# Minibinder substitutions against a methylated-DNA–protein-cysteine methyltransferase

The binder, a 67-residue minibinder, covers a mostly helical surface and an adjoining loop on a methylated-DNA–protein-cysteine methyltransferase from Actinomycetes. All structures and binding outcomes here are computed predictions, with no measurement behind them.

Target sequence: MPHAYSHRTEYVDRVLDVVECIPPGTVMSYGDIAEYLGEGGPRQVGAVMSAWGGEVCWWRVIRADGGPPRGHGAEALRRYAAEATPMRPGGDRVDMSRARWDGHPAAPP

Starting binder: SEETELHREIALKYIKFDNEGKLSEKDLEEVDELFEIFSAAEGAASDENISKLKKALKYLKEKFIDQ

Folding the sequences together gives this model.
Amino acid sequence: MPHAYSHRTEYVDRVLDVVECIPPGTVMSYGDIAEYLGEGGPRQVGAVMSAWGGEVCWWRVIRADGGPPRGHGAEALRRYAAEATPMRPGGDRVDMSRARWDGHPAAPP
Amino acid sequence: SEETELHREIALKYIKFDNEGKLSEKDLEEVDELFEIFSAAEGAASDENISKLKKALKYLKEKFIDQ
């Protein structure tokens, strides 16, 4: 289908491309993505995710404190369980020290 | 949908004005609150959500477009 009404910019594309690269069981924060790209800030990344996130693995983009995207916590938690994403005790926050993607593709076993 | 298109237009204008250094802390708070609301409501359209999106877009246009 044509996307003429979406009116995406190169920045939007770059953010979504990074998100598509995040492996199952890992995450990045909004700030991590901004730092990885070297462009924009966590709020700009958040705006892209808010408006286009449904096209990518949005649950893998989280707040710096390990909290899932606001308003989608229950679904995000189901996704983390399915992907064996490391979680903090209590089970409602991702363990960033173990789950943060370092920007390198996962090695095959 | 009209809600999706409004949401994306707001996001693009936010990014543009933020890059131009035009957004104060109050502007950021106003826009962030609306983005959070629409993220929570993505699966359901409502007249309230569309009204909030139009209000946010009007705010950005009036604040940063010469009259």
């Amino acid at each position: 289908m044509p996307h003429a009404y979406s009116h995406r910019t190169e920045y939007v594309d770059r953010v979504l491309d990074v998100v598509e690269c995040i492996p199952p069981g890992t995450v990045m924060s909004y700030g991590d993505i901004a730092e990885y790209l070297g462009e924009g800030g966590p709020r700009q990344v958040g705006a892209v995710m808010s408006a286009w996130g449904g096209e990518v693995c949005w649950w893998r983009v989280i707040r710096a404190d390990g909290g899932p995207p606001r308003g989608h916590g229950a679904e995000a938690l189901r996704r983390y369980a399915a992907e064996a994403t490391p979680m903090r005790p209590g089970g409602d926050r991702v363990d960033m020290s173990r789950a943060r993607w370092d920007g390198h593709p996962a090695a095959p076993p | 949908s009209e809600e999706t298109e409004l949401h994306r237009e707001i996001a693009l204008k936010y990014i543009k004005f933020d890059n131009e250094g035009k957004l104060s802390e109050k502007d950021l708070e106003e826009v962030d609150e609306l983005f959070e609301i629409f993220s929570a409501a993505e699966g359901a359209a409502s007249d309230e959500n569309i009204s909030k999106l139009k209000k946010a877009l009007k705010y950005l246009k009036e604040k940063f477009i010469d009259q």

The target's helices present small residues (A47, S50, A51), aromatic ones (Y11, W52) and polar or charged ones (R43, Q44, E55), while the loop carries R70 and H72. The binder meets them with its first two helices. Each mutant is made from, and compared with, the best design so far, initially the starting binder. All substitutions are in the binder.

## 1. Positions 11 and 14

Probably, A to V at position 11 with Y to D at position 14 leaves the binder holding the target far less tightly, and no reliable pose is predicted. Binder A11 originally rests on target A47, and Y14 on target R43, Q44 and A47. Aspartate may be too short and polar to replace the ring, and valine suits helices poorly.

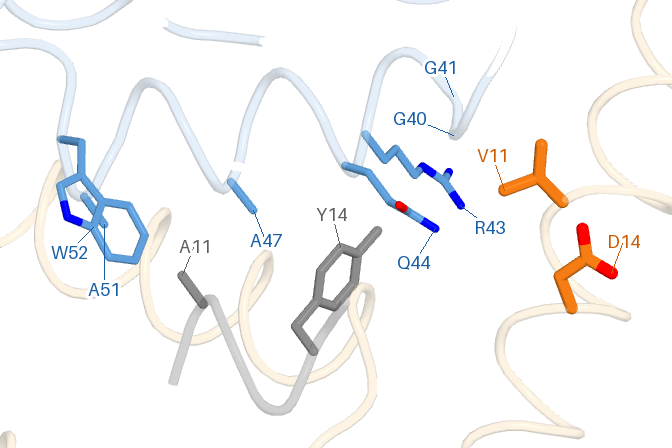
Substitutions at positions 11 and 14 near target R43, Q44 and A47, overlaid on the earlier pose, with old side chains gray, new ones orange and target residues blue. In every panel, a dashed line is a polar contact in that particular model; a bond that most other predictions lack is treated as absent in the text.

## 2. Positions 35 and 42

What F to Y at position 35 with E to N at position 42 produces is essentially unaltered predicted binding. The pose shifts, and the ring at 35 leaves target A47 and S50, only grazing target R43. New contacts may compensate: binder N42 meets target W58, and binder D18 pairs with target R43.

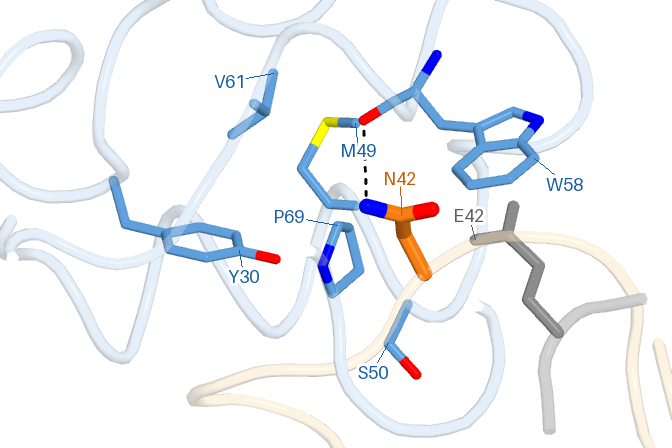
E to N at position 42 near target S50 and W58, with the old binder overlaid on the new pose.

## 3. Positions 15 and 32

Due to I to N at position 15 and D to Q at position 32, the predicted interaction is severely undermined, with no dependable pose. Isoleucine provides a hydrophobic contact with target Y11, Q44 and A47, and aspartate a salt bridge to target R43. Either loss could be responsible.

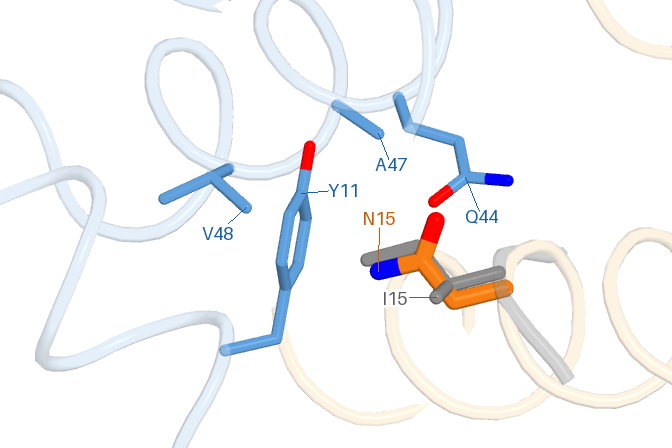
I to N at position 15 near target Y11, Q44 and A47, overlaid on the earlier pose.

## 4. Positions 5 and 11

Changing E to R at position 5 and A to G at position 11 decreases the binder's predicted affinity and leaves its placement uncertain. Binder E5 only brushes target Y5. Glycine removes the methyl group lying against target A47 and may loosen the first helix.

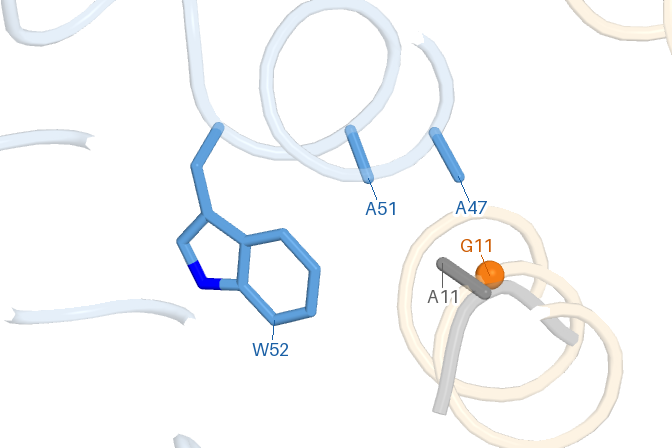
A to G at position 11 near target A47, A51 and W52.

## 5. Positions 15 and 39

I to Y at position 15 with S to N at position 39 is expected to leave the binder attached less tightly, without a trustworthy pose. Tyrosine may crowd the space isoleucine fills beside target Y11. Binder S39 hydrogen-bonds to target H72 through its backbone, which asparagine could in principle also do.

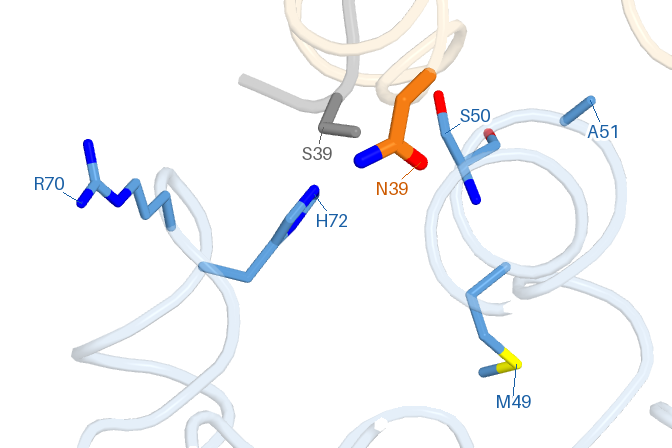
S to N at position 39 near target R70 and H72, overlaid on the earlier pose.

## 6. Positions 8 and 32

R to Q at position 8 with D to E at position 32 produces little change in predicted binding. Glutamine still lies against target A51 and W52, but lacks arginine's hydrogen bond to the A51 backbone and salt bridge to target E55. Binder E32 and L28 disengage from target R43, while A11 reaches target W52. These salt bridges appear dispensable here.

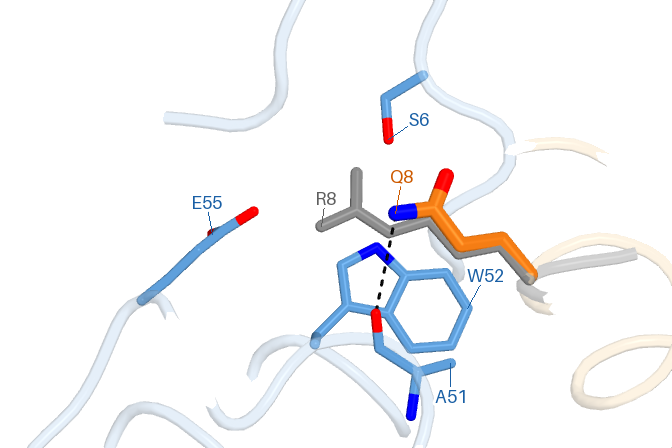
R to Q at position 8 near target A51, W52 and E55.

## 7. Positions 14 and 39

With Y to W at position 14 and S to H at position 39, the modelled interaction is largely undisturbed. Tryptophan covers target R43, Q44 and A47 as tyrosine does, suggesting that either ring serves. The backbone hydrogen bond from position 39 to target H72 persists.

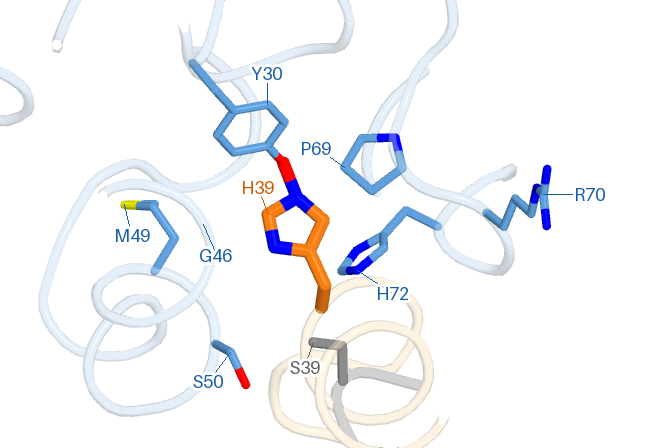
S to H at position 39 near target S50, R70 and H72.

## 8. Positions 11 and 35

Changing A to M at position 11 and F to I at position 35 greatly increases predicted affinity. Methionine reaches target A51 as well as A47, and isoleucine keeps phenylalanine's contacts with target A47 and S50, although binder L28 leaves target R43. Flexible and compact hydrophobic side chains plausibly fit these small residues well, but their contributions cannot be separated. Both substitutions are carried forward.

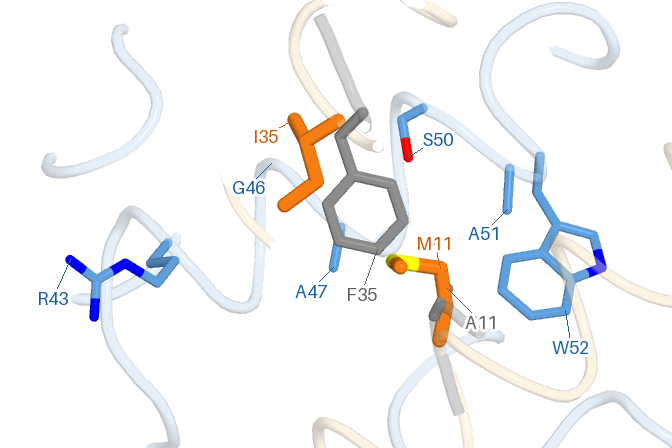
Substitutions at positions 11 and 35 near target A47, S50 and A51.

## 9. Positions 8 and 35

Probably, R to Q at position 8 with I to K at position 35 leaves the binder gripping less tightly in the model. Glutamine again forfeits arginine's polar bonds. Lysine keeps target S50 but loses A47, and binder Y14 leaves target Q44. Since glutamine was tolerated in mutant 6, the charge at 35 is the likelier cause.

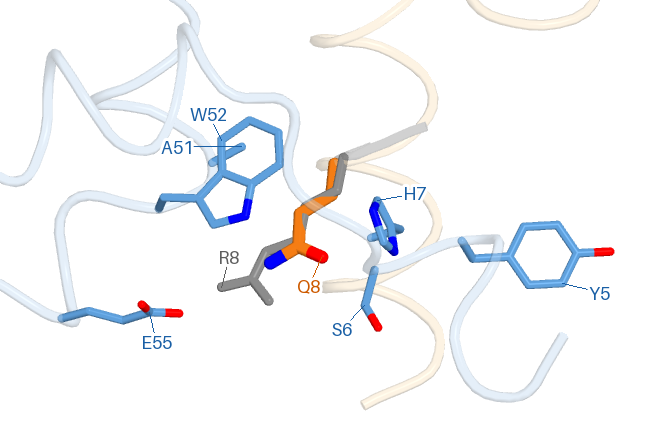
R to Q at position 8 near target H7, W52 and E55.

## 10. Positions 9 and 19

What E to Q at position 9 with N to D at position 19 produces is much weaker predicted binding. Position 9 has no lasting target contact in either form. Aspartate trades asparagine's hydrogen bond to target Q44 for a salt bridge with target R8, and binder Y14 and I15 also lose Q44. The new charge pair seems a poor substitute for holding that glutamine.

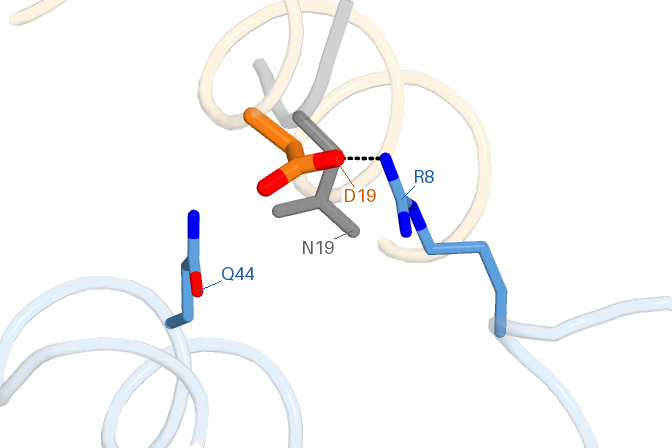
N to D at position 19 near target R8 and Q44.

## 11. Positions 39 and 43

Due to S to A at position 39 and G to V at position 43, the predicted interaction is strongly reinforced. Alanine only skims the target loop, and the backbone bond to H72 is lost. However, valine settles against target H72, which glycine leaves uncovered, and binder E42 hydrogen-bonds to it. Binder L28 regains target R43, while I35 leaves target A47. Both new residues favor helices more than their predecessors, which may also help. Both are carried forward.

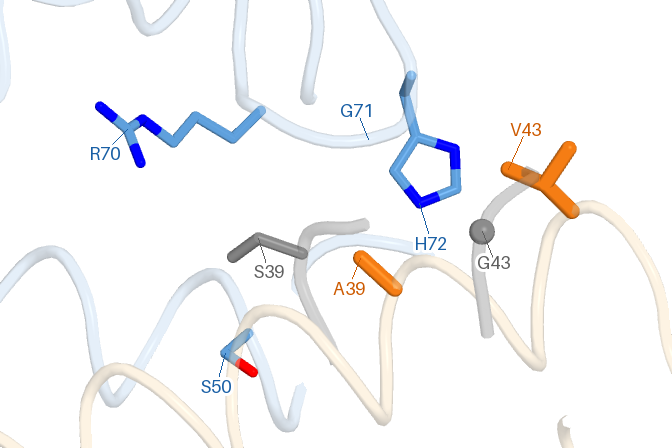
Substitutions at positions 39 and 43 near target R70, G71 and H72.

## 12. Positions 15 and 42

Changing I to E at position 15 and E to D at position 42 sharply decreases predicted affinity, and no credible pose emerges. Glutamate brings charge to the hydrophobic contact with target Y11 and A47, while the shorter aspartate may fall short of target H72.

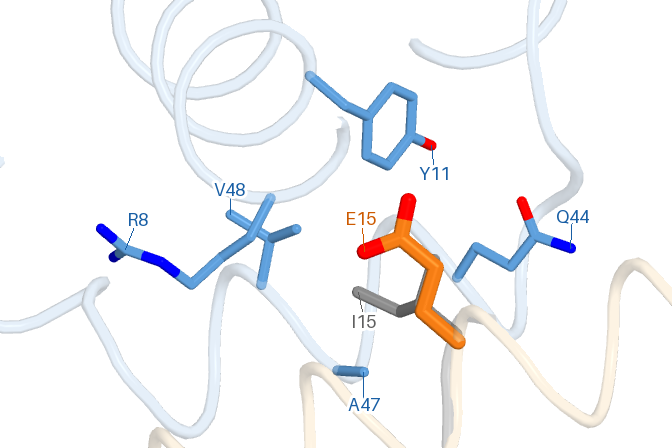
I to E at position 15 near target Y11, Q44 and A47, overlaid on the earlier pose.

## 13. Positions 28 and 42

L to Y at position 28 with E to A at position 42 should, by prediction, leave the binder attached about as tightly. Tyrosine takes over leucine's contact with target R43, though binder D18 loses its salt bridge there. Alanine cannot make glutamate's hydrogen bond to target H72, so that bond appears optional, pointing to position 15 in mutant 12.

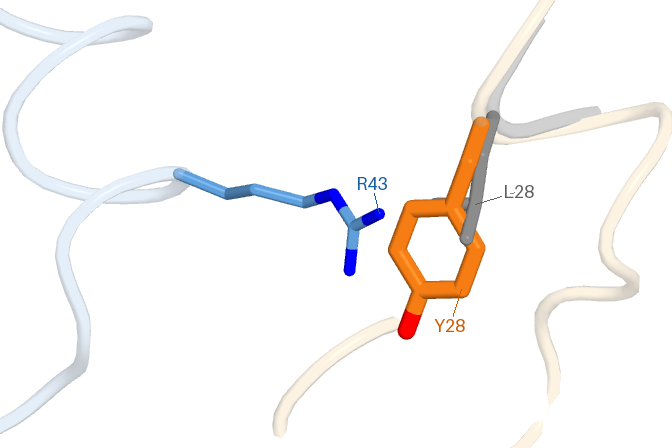
L to Y at position 28 beside target R43.

## 14. Positions 8 and 38

R to L at position 8 with F to G at position 38 produces far weaker predicted binding and an unresolved pose. Leucine cannot bond to target A51 or E55, but the tolerated glutamine lacks those bonds too. Binder F38 hardly reaches target S50, so glycine may act by destabilizing the binder itself.

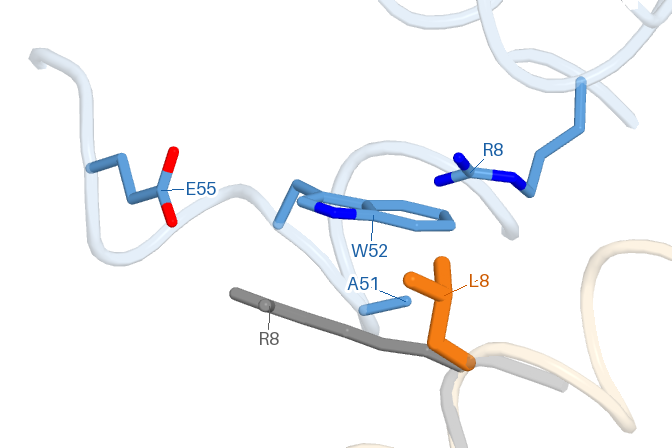
R to L at position 8 near target A51, W52 and E55, overlaid on the earlier pose.

## 15. Positions 12 and 43

With L to M at position 12 and V to G at position 43, the modelled interaction is badly undermined. Methionine keeps leucine's contacts with target R8 and W52 and adds target H7. The pose shifts: position 43 and binder E42's hydrogen bond both lose target H72, and binder I15 leaves target Q44. This supports a role for valine without isolating it.

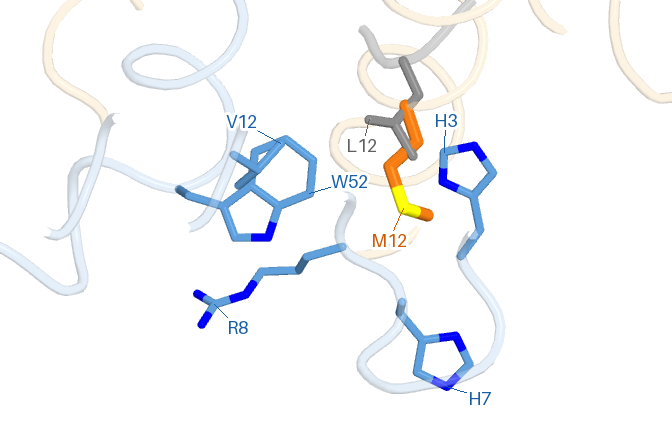
L to M at position 12 near target H7, R8 and W52.

## 16. Positions 8 and 38

Changing R to K at position 8 and F to I at position 38 hardly alters predicted affinity. Lysine retains target W52 but not A51 or E55, and isoleucine, like phenylalanine, just grazes target S50. Binder D32 replaces D18 as partner to target R43. Hydrophobic bulk at 38 may be what mutant 14 lacks.

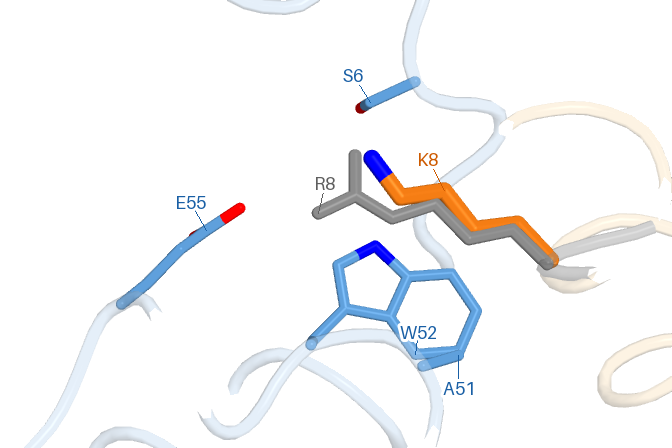
R to K at position 8 near target A51, W52 and E55.

## The resulting design

The best design is mutant 11, combining M11, I35, A39 and V43. It has a confidently modelled interface and is predicted to bind far better than the starting binder.

Final binder: SEETELHREIMLKYIKFDNEGKLSEKDLEEVDELIEIFAAAEVAASDENISKLKKALKYLKEKFIDQ

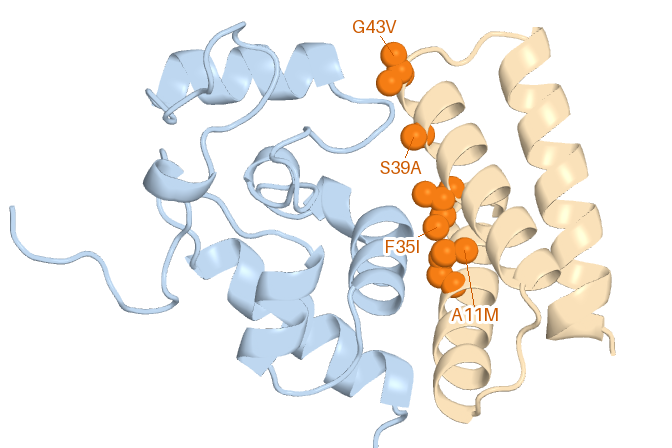
The final complex, with the target pale blue, the binder pale orange and side chains differing from the start as orange spheres.

## What this target favors

The predictions favor hydrophobic coverage of the target's helices: methionine at binder position 11 over target A47 and A51, isoleucine at 15 against target Y11 and Q44, and isoleucine at 35 beside target S50. They also favor an aromatic ring at 14, asparagine at 19 for target Q44, and valine at 43 against target H72, accompanied by alanine at 39. Binder H7 and E36, which engage target S50 and R70, remain untested.

Individual polar bonds from positions 8, 32 and 42 appear less important. The choices to avoid are charge at 14, 15, 19 or 35, asparagine or tyrosine at 15, and glycine at 11, 38 or 43. Because every mutant carries a pair of substitutions, these assignments to single positions are inferences.